# Fitting an antibody to an IraD/Gp25-like protein

How do you bind a surface that asks for several kinds of chemistry at once? Our target, an IraD/Gp25-like domain-containing protein from the Terrabacteria group, offers hydrophobic side chains on its strands, next to loops rich in glutamate, asparagine and basic residues. Covering the greasy parts also strips water from their polar neighbours, and a binder has to repay that cost.

Here is the target: MLQVFLSINNNEEIIQLPVPPEEYEVPSPWKNEQIDGLTQTLNLIGTRGLQSIEITSFFPAEGHDYPFLQSREMWGMEYVDAIERWRERRYPIRVVIVDESNKRKNVNLAVTIDNFVHGIKKDGDIHYTLQMSEFPFVSTKKRS

And here is our starting antibody Fv: VH: QVQLQESGPGLVKPSQTLSLTCSFSGFSLDKSAMGVGWIRQPSGKGLEWLAYIRYKDFKSYNPSLKSRLTISKDTSKNQVSLKITSVTAADTAVYFCARLYQFKFDYWGQGTLVTVSS VL: DIQMTQSTSSLSASVGDRVTITCRASQRISPLFAWYQQKPGKAVKLLIYYISRLKSGVPSRFSGSGSGTDYTLTISSLQQEDFATYFCQQHRNNIATFGQGTKLEIK

Predicted starting complex, target first:
């Protein structure tokens, strides 16, 4: 079973997603360049691109206390409001994905939220898609 | 100010049911983020979590003790109760209640000693 | 079931020392991890939550770190009032588990 944690400002606030995705992928592209040679196309190995993570799940409405919930700290739109408040900081967040089976290495990335789509279903539960891209921190190499 | 206080029988005979009450102030269990848990400490030993209860009556129990534990609340009295059935000498401990907030036990009572003896 | 192991049951140190207390989980755990302090005759106190955040009122000489299965509590310059027993605690799947404690004594 997966567990997903979102956090800001070095764990000042943590949100555990109440319903984790059943699975996830971490695309890890490389910025290779293809050029035409004399007799065939050549592939020039470039640099590592940015990883990304997409999560599709739902936030249960208040009163929908499903037995499988991993968090009961917030309900429904409270999650949406917290995530949108974090986006207004205009600063990366951190995503941690823990795999209880230990079949997969934990994810621990600084990310930007590129898109956050959410809507209310007939039963009041809020279904969402959270699209995130890796945010590498960059520092100068000129210091000492 | 958040405060919690345990009360219990002090002495319980083997095979009986141990009943504990946590009375608290400075918060209430009518908010989604709040809970109260029970933790015990046998003399000279570490802490053992027993159970907690949250608003909306969600309950969680230590799996190794679950068959003997019952946690309940009375929101109007700001009280949480724990019962432990079929006690033995191994249940002799100091019993604490603590507020569970955002996945942490941030305020604790002073504890109450319960001795199981004939 | 997750087991939390504090391999050192007792630790001696002098005032002014840098002290490190360790806690190991039997498997990878979540960031919902805390440290508690217990002194004789006093209520248990939360020191650190979410691995590294100090609870309000806790002196800045305390710090926490760790990831995966290995976690540490550090006191950068030990004070007289820091002699106590320290417990780690994890929360996962609505289950809380404490370590067995590390008693910090004056040398």
């Amino acid at each position: 079973m997966l567990q997903v944690f979102l956090s800001i400002n070095n764990n000042e606030e943590i949100i555990q997603l109440p319903v984790p995705p059943e699975e996830y992928e971490v695309p890890s592209p490389w910025k290779n360049e293809q050029i035409d040679g004399l007799t065939q196309t050549l592939n020039l190995i470039g640099t590592r691109g940015l990883q990304s993570i997409e999560i599709t799940s739902f936030f249960p409405a208040e009163g929908h206390d499903y037995p499988f919930l991993q968090s009961r700290e917030m309900w429904g739109m409270e999650y949406v409001d917290a995530i949108e408040r974090w986006r207004e900081r205009r600063y990366p967040i951190r995503v941690v994905i823990v795999d209880e089976s230990n079949k997969r290495k934990n994810v621990n990335l600084a990310v930007t939220i590129d898109n956050f789509v959410h809507g209310i279903k007939k039963d009041g539960d809020i279904h969402y898609t959270l699209q995130m891209s890796e945010f590498p921190f960059v520092s100068t190499k000129k210091r000492s | 100010q958040v405060q919690l206080q345990e009360s219990g029988p002090g002495l319980v005979k083997p095979s009986q049911t141990l009943s504990l009450t946590c009375s608290f102030s400075g918060f209430s269990l009518d908010k989604s983020a709040m809970g109260v848990g029970w933790i015990r400490q046998p003399s000279g030993k570490g802490l053992e979590w027993l159970a907690y209860i949250r608003y909306k009556d969600f309950k969680s129990y230590n799996p190794s003790l679950k068959s003997r534990l019952t946690i309940s609340k009375d929101t109007s009295k700001n009280q949480v109760s724990l019962k432990i059935t079929s006690v033995t000498a191994a249940d002799t401990a100091v019993y604490f209640c603590a507020r569970l907030y955002q996945f942490k036990f941030d305020y604790w009572g002073q504890g109450t000693l319960v001795t199981v003896s004939s | 079931d997750i087991q939390m192991t504090q391999s050192t049951s007792s630790l001696s140190a002098s005032v002014g020392d840098r002290v490190t207390i360790t806690c190991r989980a039997s498997q990878r755990i979540s960031p919902l991890f805390a440290w508690y302090q217990q002194k004789p005759g006093k209520a248990v106190k939360l020191l650190i939550y979410y691995i590294s955040r100090l609870k309000s009122g806790v002196p800045s000489r305390f710090s926490g770190s760790g990831s995966g299965t290995d976690y540490t509590l550090t006191i950068s310059s030990l004070q007289q009032e820091d002699f106590a027993t320290y417990f780690c605690q994890q929360h996962r799947n609505n289950i809380a588990t404490f370590g067995q404690g590390t008693k910090l004594e004056i040398k």

The structures are models, so every effect on binding is a prediction rather than a measurement. Antibody residues carry H: or L: for the heavy or light chain, and target residues have no prefix. Numbering runs sequentially along each chain. We compare each mutant with the baseline, the best design so far.

## H:Ser32Asp + H:Phe103Arg

With H:Ser32Asp + H:Phe103Arg, we likely have a far poorer binder than the baseline. Originally, H:Ser32 grazes Arg72, Glu73 and Trp75, while H:Phe103 rests against Glu73. An arginine beside that glutamate sounds attractive, but the mutant cannot be placed reliably on the target, so we have no new contacts to interpret. We keep the starting design.

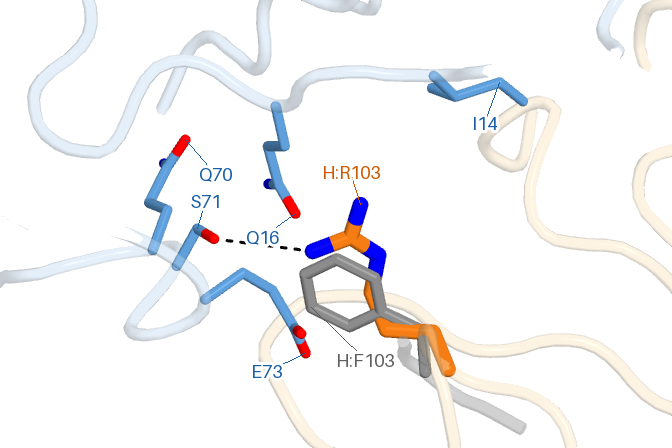
H:Phe103Arg near Ile14, Gln16 and Glu73, with the old side chain gray, the new one orange and target residues blue. In every panel, a dashed line is a polar contact in that particular model; a bond that most other predictions lack is treated as absent in the text.

## L:Tyr50Glu + L:Ile51Tyr

L:Tyr50Glu + L:Ile51Tyr appears highly detrimental to predicted binding. In CDR-L2, L:Tyr50 lies against Asn11 and Ile14 and hydrogen-bonds to Asn11 through its backbone, while L:Ile51 only brushes Asn11. No dependable binding geometry emerges for the mutant. A carboxylate beside hydrophobic Ile14 could be costly, as could the added bulk next door. Neither substitution stays.

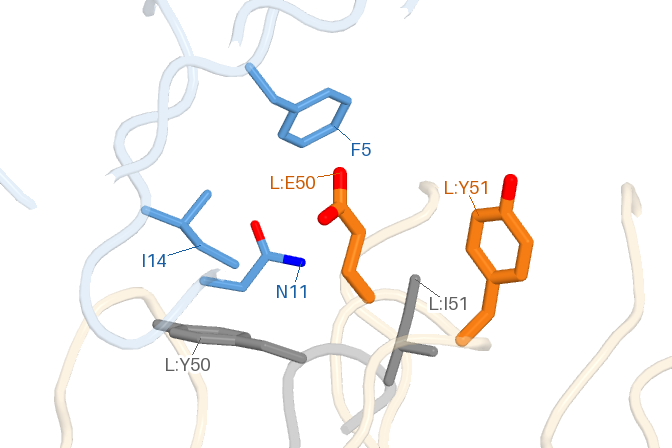
L:Tyr50Glu + L:Ile51Tyr beside Phe5, Asn11 and Ile14.

## H:Ser32Pro + L:Arg92Tyr

When we evaluate H:Ser32Pro + L:Arg92Tyr, it helps predicted binding. The proline in CDR-H1 settles against Glu78, whereas serine made only glancing contacts. In CDR-L3, tyrosine keeps arginine's packing against Gln3 and Glu100 but trades the Glu100 salt bridge for a hydrogen bond.

Nearby, H:Ala33 gains a backbone-to-backbone hydrogen bond with Glu73 and H:Tyr55 bonds to Glu78, although L:Asn93 loses its bond to Glu100. Proline may steady its loop, but we cannot divide the credit. Both substitutions enter the baseline.

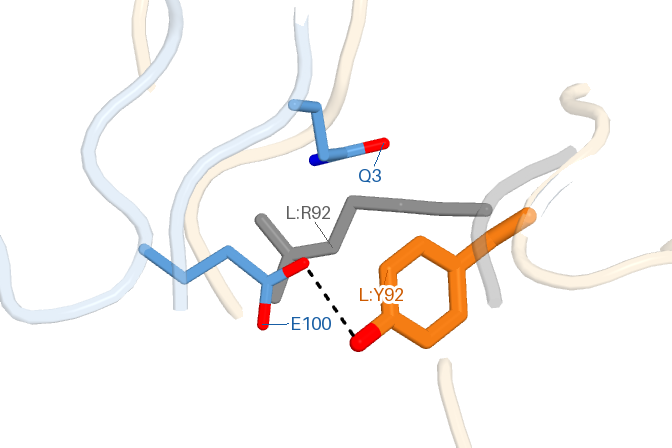
L:Arg92Tyr with Gln3 and Glu100.

## L:Arg53Thr

L:Arg53Thr likely gives a better binder than the baseline. The arginine in CDR-L2 reaches to the Asn9 backbone and leans on Glu12. Threonine instead sits against Asn11 and hydrogen-bonds to it, and L:Tyr49 gains contacts with Asn11 and Ile14. A short polar side chain seems to suit this loop, enough to outweigh contacts lost by H:Gln102 and L:Arg28. We carry it forward.

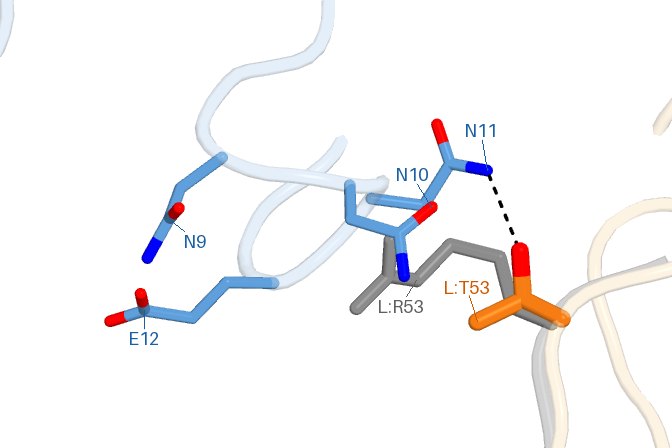
L:Arg53Thr alongside Asn9, Asn10, Asn11 and Glu12.

## L:Asn94Gly

L:Asn94Gly appears inconsequential for predicted binding. This CDR-L3 asparagine only skims the loop from Leu69 to Arg72, and glycine makes no lasting contact. H:Lys56 also slips off Trp75. Apparently the asparagine contributes little in this setting, and the baseline stands.

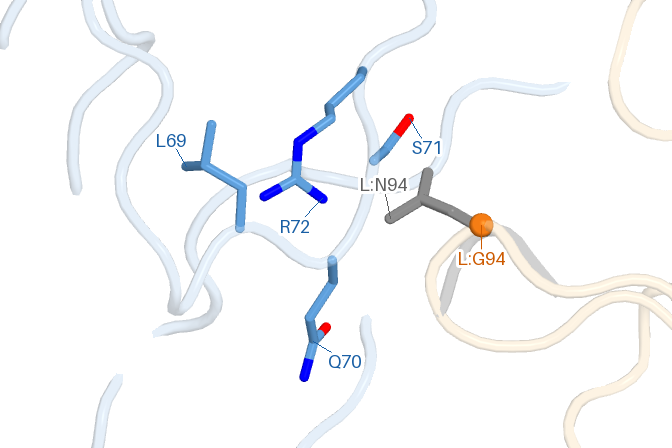
L:Asn94Gly next to the target loop from Leu69 to Arg72.

## H:Lys56Arg + L:Ser30Thr

Modelled together, H:Lys56Arg + L:Ser30Thr neither help nor hurt binding. In CDR-H2, lysine already lies against Glu62 and Trp75 and forms a salt bridge with Glu62. Arginine does the same and also bridges to Glu78. In CDR-L1, threonine touches Phe5 just as serine does. Perhaps the extra ion pair only repays the cost of shedding water. We leave the baseline alone.

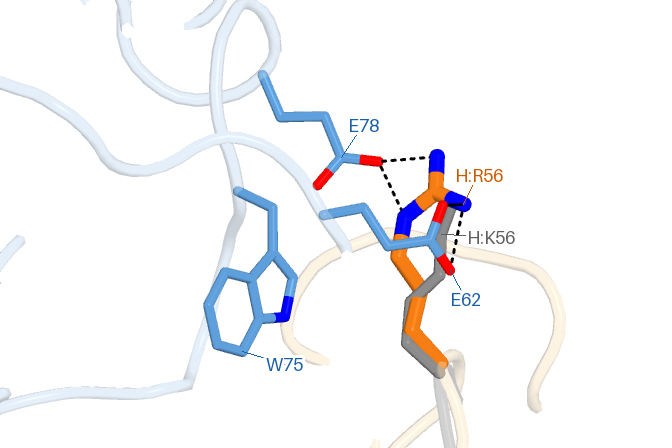
H:Lys56Arg among Glu62, Trp75 and Glu78.

## H:Arg54Asn + L:Ser30Thr

The mutant H:Arg54Asn + L:Ser30Thr is likely a better binder than the baseline. In CDR-H2, we give up arginine's packing and salt bridge with Glu73, and asparagine hydrogen-bonds to the Arg72 backbone instead. The threonine now touches Val98 as well as Phe5, while L:Arg28 gains Val98 and L:Pro31 gains Val96.

Notice that a design can lose a salt bridge and still improve. The backbone bond and the fuller hydrophobic cover may both contribute, since neither substitution is tested alone. This pair joins the baseline.

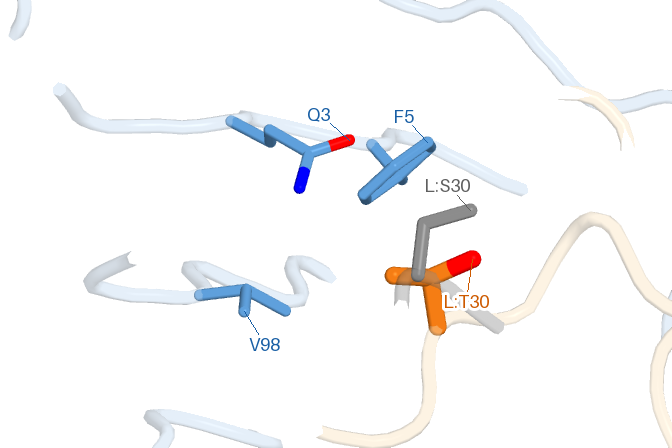
L:Ser30Thr with Gln3, Phe5 and Val98.

## H:Asn54Tyr + L:Thr53Leu

H:Asn54Tyr + L:Thr53Leu looks severely damaging to computed binding. The baseline residues hydrogen-bond to the Arg72 backbone and to Asn11, respectively, whereas the mutant has no trustworthy placement. Leucine lacks threonine's hydroxyl, and tyrosine is much larger than asparagine, so either might spoil a close polar fit. We discard both.

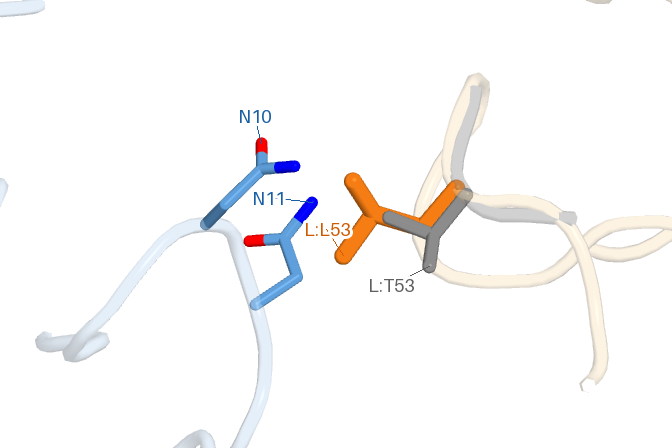
L:Thr53Leu near Asn10 and Asn11, with the mutant overlaid on the baseline's pose.

## H:Ala33Lys + H:Lys56Arg

Evaluating H:Ala33Lys + H:Lys56Arg, we find predicted binding about the same. The new lysine in CDR-H1 preserves alanine's backbone bond and packing with Glu73, adds contact with Met74 and forms a salt bridge with Glu13. Arginine again reaches Glu78, and CDR-H3 gains hydrogen bonds. These richer contacts do not explain the flat result, and we adopt neither substitution.

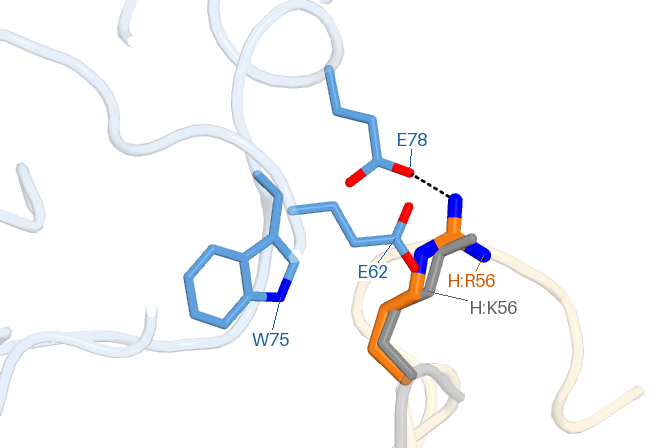
H:Lys56Arg in this mutant, with Glu62, Trp75 and Glu78.

## H:Lys56Arg + H:Phe103Gln

H:Lys56Arg + H:Phe103Gln likely makes a poorer binder than the baseline. Arginine adds its familiar bridge to Glu78. In CDR-H3, the baseline phenylalanine spans Ile14, Gln16 and Glu73, but glutamine retains only Glu73. Packing by H:Ala33 on Glu73 and L:Arg28 on Val98 also disappears. Since the arginine is tolerated in other pairs, losing the ring is a plausible cause, though unproven. The baseline stays.

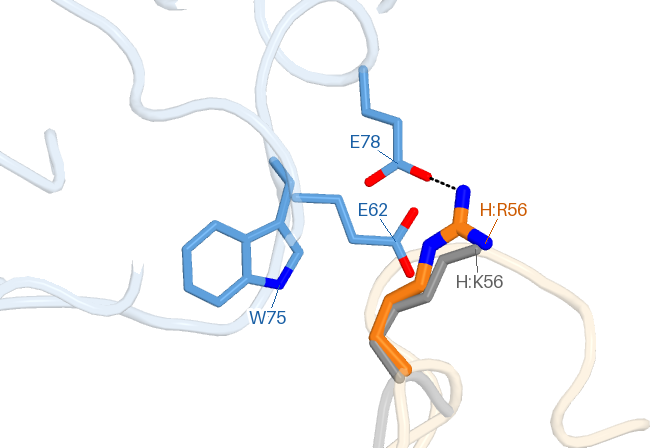
The H:Lys56Arg half of the pair, beside Glu62, Trp75 and Glu78.

## H:Phe103Ile + L:Arg28Lys

H:Phe103Ile + L:Arg28Lys appears detrimental to modelled binding. Isoleucine is hydrophobic, yet it too holds Glu73 while losing Ile14 and Gln16. In CDR-L1, lysine keeps the hydrogen bonds to Asn102 and Asn106 and swaps the Arg104 backbone for that of Asp99, but lacks arginine's packing against Val98 and Asn102. Both substitutions remove a flat group, so shape may matter at either site. We keep neither.

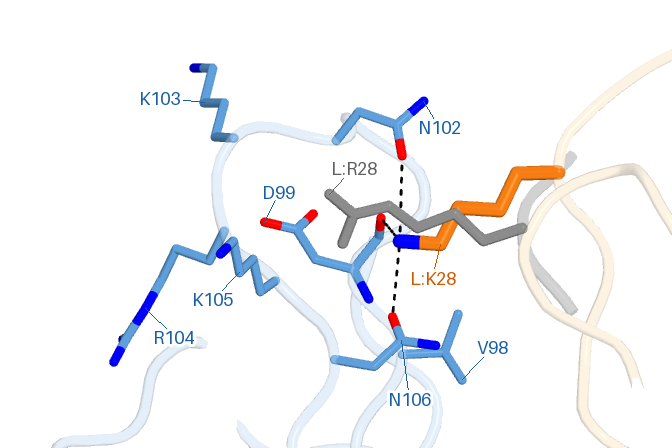
L:Arg28Lys with Val98, Asp99 and the loop from Asn102 to Asn106.

## H:Lys56Trp + L:Asn93Gln

When we model H:Lys56Trp + L:Asn93Gln, binding suffers badly. Tryptophan forfeits lysine's salt bridge to Glu62 and its contact with Trp75, and finds no stable partner. The light-chain substitution exchanges a faint touch on Leu69 and Gln70 for one on Glu73. The whole antibody shifts, possibly because a charged anchor is gone. We set this mutant aside.

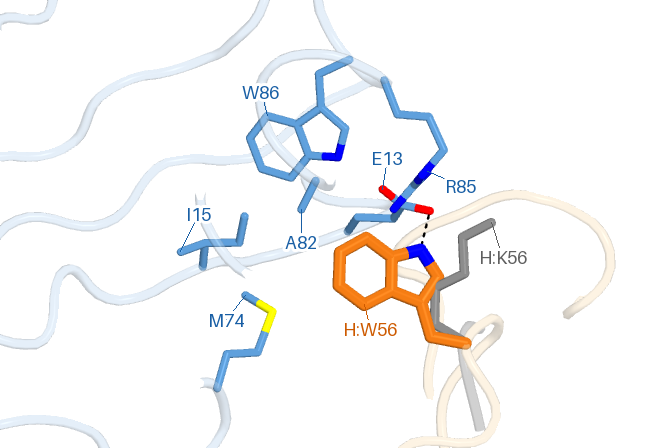
H:Lys56Trp with Glu13, Met74, Arg85 and Trp86, the baseline binder overlaid on the new pose.

## L:Arg28Asn + L:Thr30Phe

With L:Arg28Asn + L:Thr30Phe, we expect a poorer binder than the baseline. Asparagine hardly reaches Val98, Asn102 and Asn106, so arginine's hydrogen bonds vanish. Phenylalanine contacts Val96 in place of threonine's Phe5 and Val98, and L:Pro31 loses Val96. One side chain may be too short and the other too large. The baseline is unchanged.

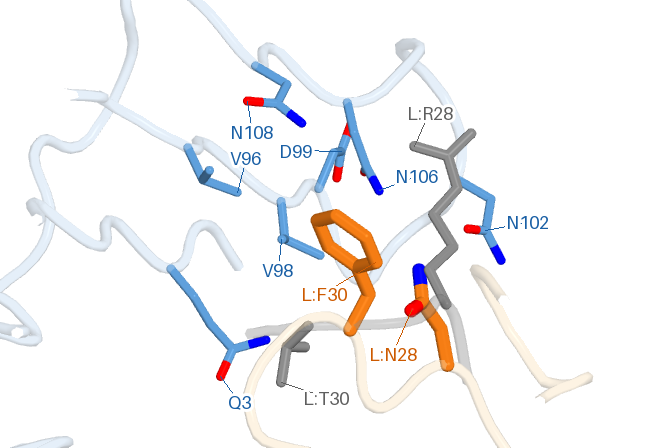
L:Arg28Asn + L:Thr30Phe near Val96, Val98, Asn102 and Asn106.

## H:Pro32His + L:Thr30Trp

H:Pro32His + L:Thr30Trp appears very harmful to predicted binding. Histidine lies against Met74 rather than Glu78. Tryptophan spreads over Val96, Val98, Asn106 and Asn108 but abandons Phe5, and the neighbouring L:Arg28 and L:Pro31 lose their valine contacts. H:Ala33 also stops packing against Glu73. The larger residues may be making contacts at their neighbours' expense, and we take neither forward.

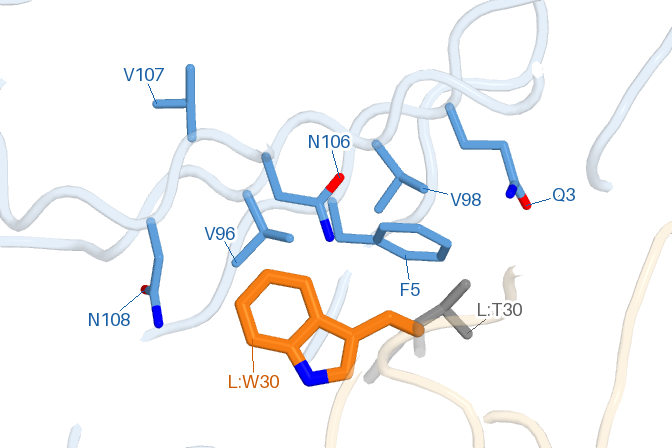
L:Thr30Trp among Phe5, Val96, Val98, Asn106 and Asn108.

## H:Tyr55Asp + L:Tyr50Ser

On evaluation, H:Tyr55Asp + L:Tyr50Ser sharply weakens predicted binding. H:Tyr55 rests against Glu78 and hydrogen-bonds to it, whereas aspartate holds nothing consistently and may be repelled. Serine merely grazes Ile14, where L:Tyr50 covers both Asn11 and Ile14. The antibody moves, and CDR-H1 loses its hold on Glu73 and Glu78. We retain both tyrosines.

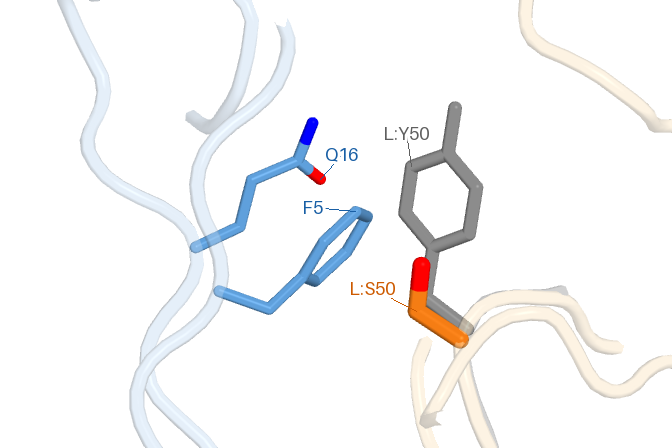
L:Tyr50Ser with Phe5 and Gln16, the baseline binder overlaid on the new pose.

## H:Phe58Trp + H:Phe103Asp

H:Phe58Trp + H:Phe103Asp likely yields a far poorer binder than the baseline. In CDR-H2, tryptophan preserves the packing against Arg72 and adds a hydrogen bond to Asp65. Aspartate bonds to Glu73 through its own backbone, but loses the ring's packing and brings negative charge close to that glutamate. Repulsion may contribute as the antibody shifts and CDR-L1 loses valine contacts. We keep the baseline.

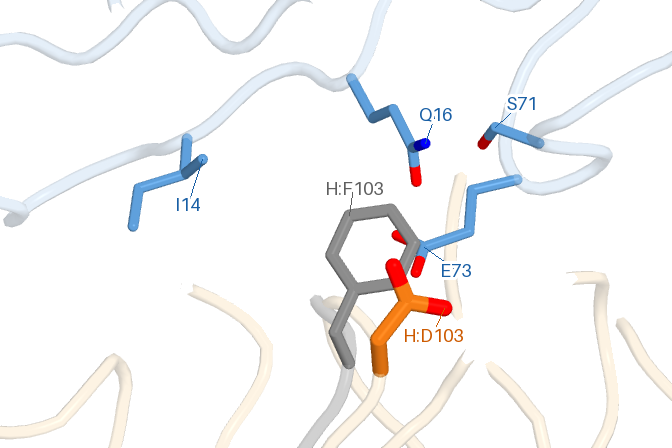
H:Phe103Asp with Ile14, Gln16, Ser71 and Glu73.

## What this target wants

The best design in the series carries H:Ser32Pro + H:Arg54Asn + L:Ser30Thr + L:Arg53Thr + L:Arg92Tyr. It is predicted to bind far better than the start, and its interface is modelled with confidence.

Here is its sequence: VH: QVQLQESGPGLVKPSQTLSLTCSFSGFSLDKPAMGVGWIRQPSGKGLEWLAYINYKDFKSYNPSLKSRLTISKDTSKNQVSLKITSVTAADTAVYFCARLYQFKFDYWGQGTLVTVSS VL: DIQMTQSTSSLSASVGDRVTITCRASQRITPLFAWYQQKPGKAVKLLIYYISTLKSGVPSRFSGSGSGTDYTLTISSLQQEDFATYFCQQHYNNIATFGQGTKLEIK

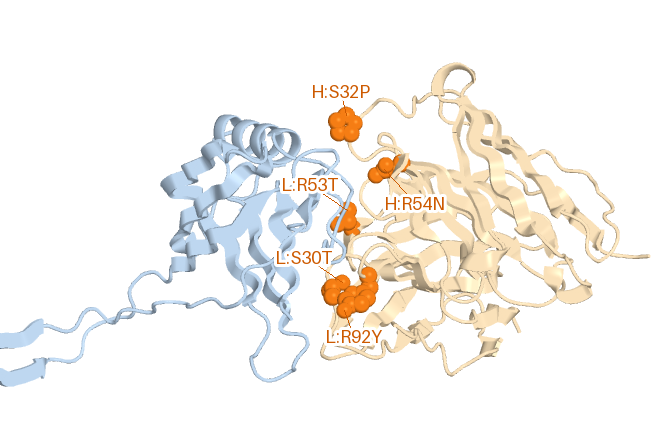
The whole final complex, target pale blue and binder pale orange, with side chains that differ from the start as orange spheres.

Over the strands, the predictions favor compact residues, L:Thr30 and L:Pro31, covering Phe5 and the nearby valines, with L:Leu32 also on Phe5. They favor aromatic rings where the surface is mixed or charged: H:Phe103 across Ile14, Gln16 and Glu73, L:Tyr50 at Asn11 and Ile14, H:Tyr55 at Glu78, H:Phe58 at Arg72, and L:Tyr92 at Gln3 and Glu100.

Along the loops, they favor short hydrogen-bonding side chains, L:Thr53 at Asn11 and H:Asn54 at the Arg72 backbone. The H:Ala33 backbone pairs with Glu73, while H:Pro32 rests on Glu78. Long positive residues suit particular places: lysine or arginine at H:56 beside Glu62, and L:Arg28 reaching the loop from Asn102 to Asn106.

Because most substitutions come in pairs, the warnings are inferences. The predictions argue against bulky rings at L:30, H:54 or H:56, against replacing H:Phe103, H:Tyr55 or L:Tyr50, and against acids facing Glu73 or Glu78. Nor do they reward extra salt bridges for their own sake. What they favor is a side chain whose size and chemistry fit its patch while leaving its neighbours in place.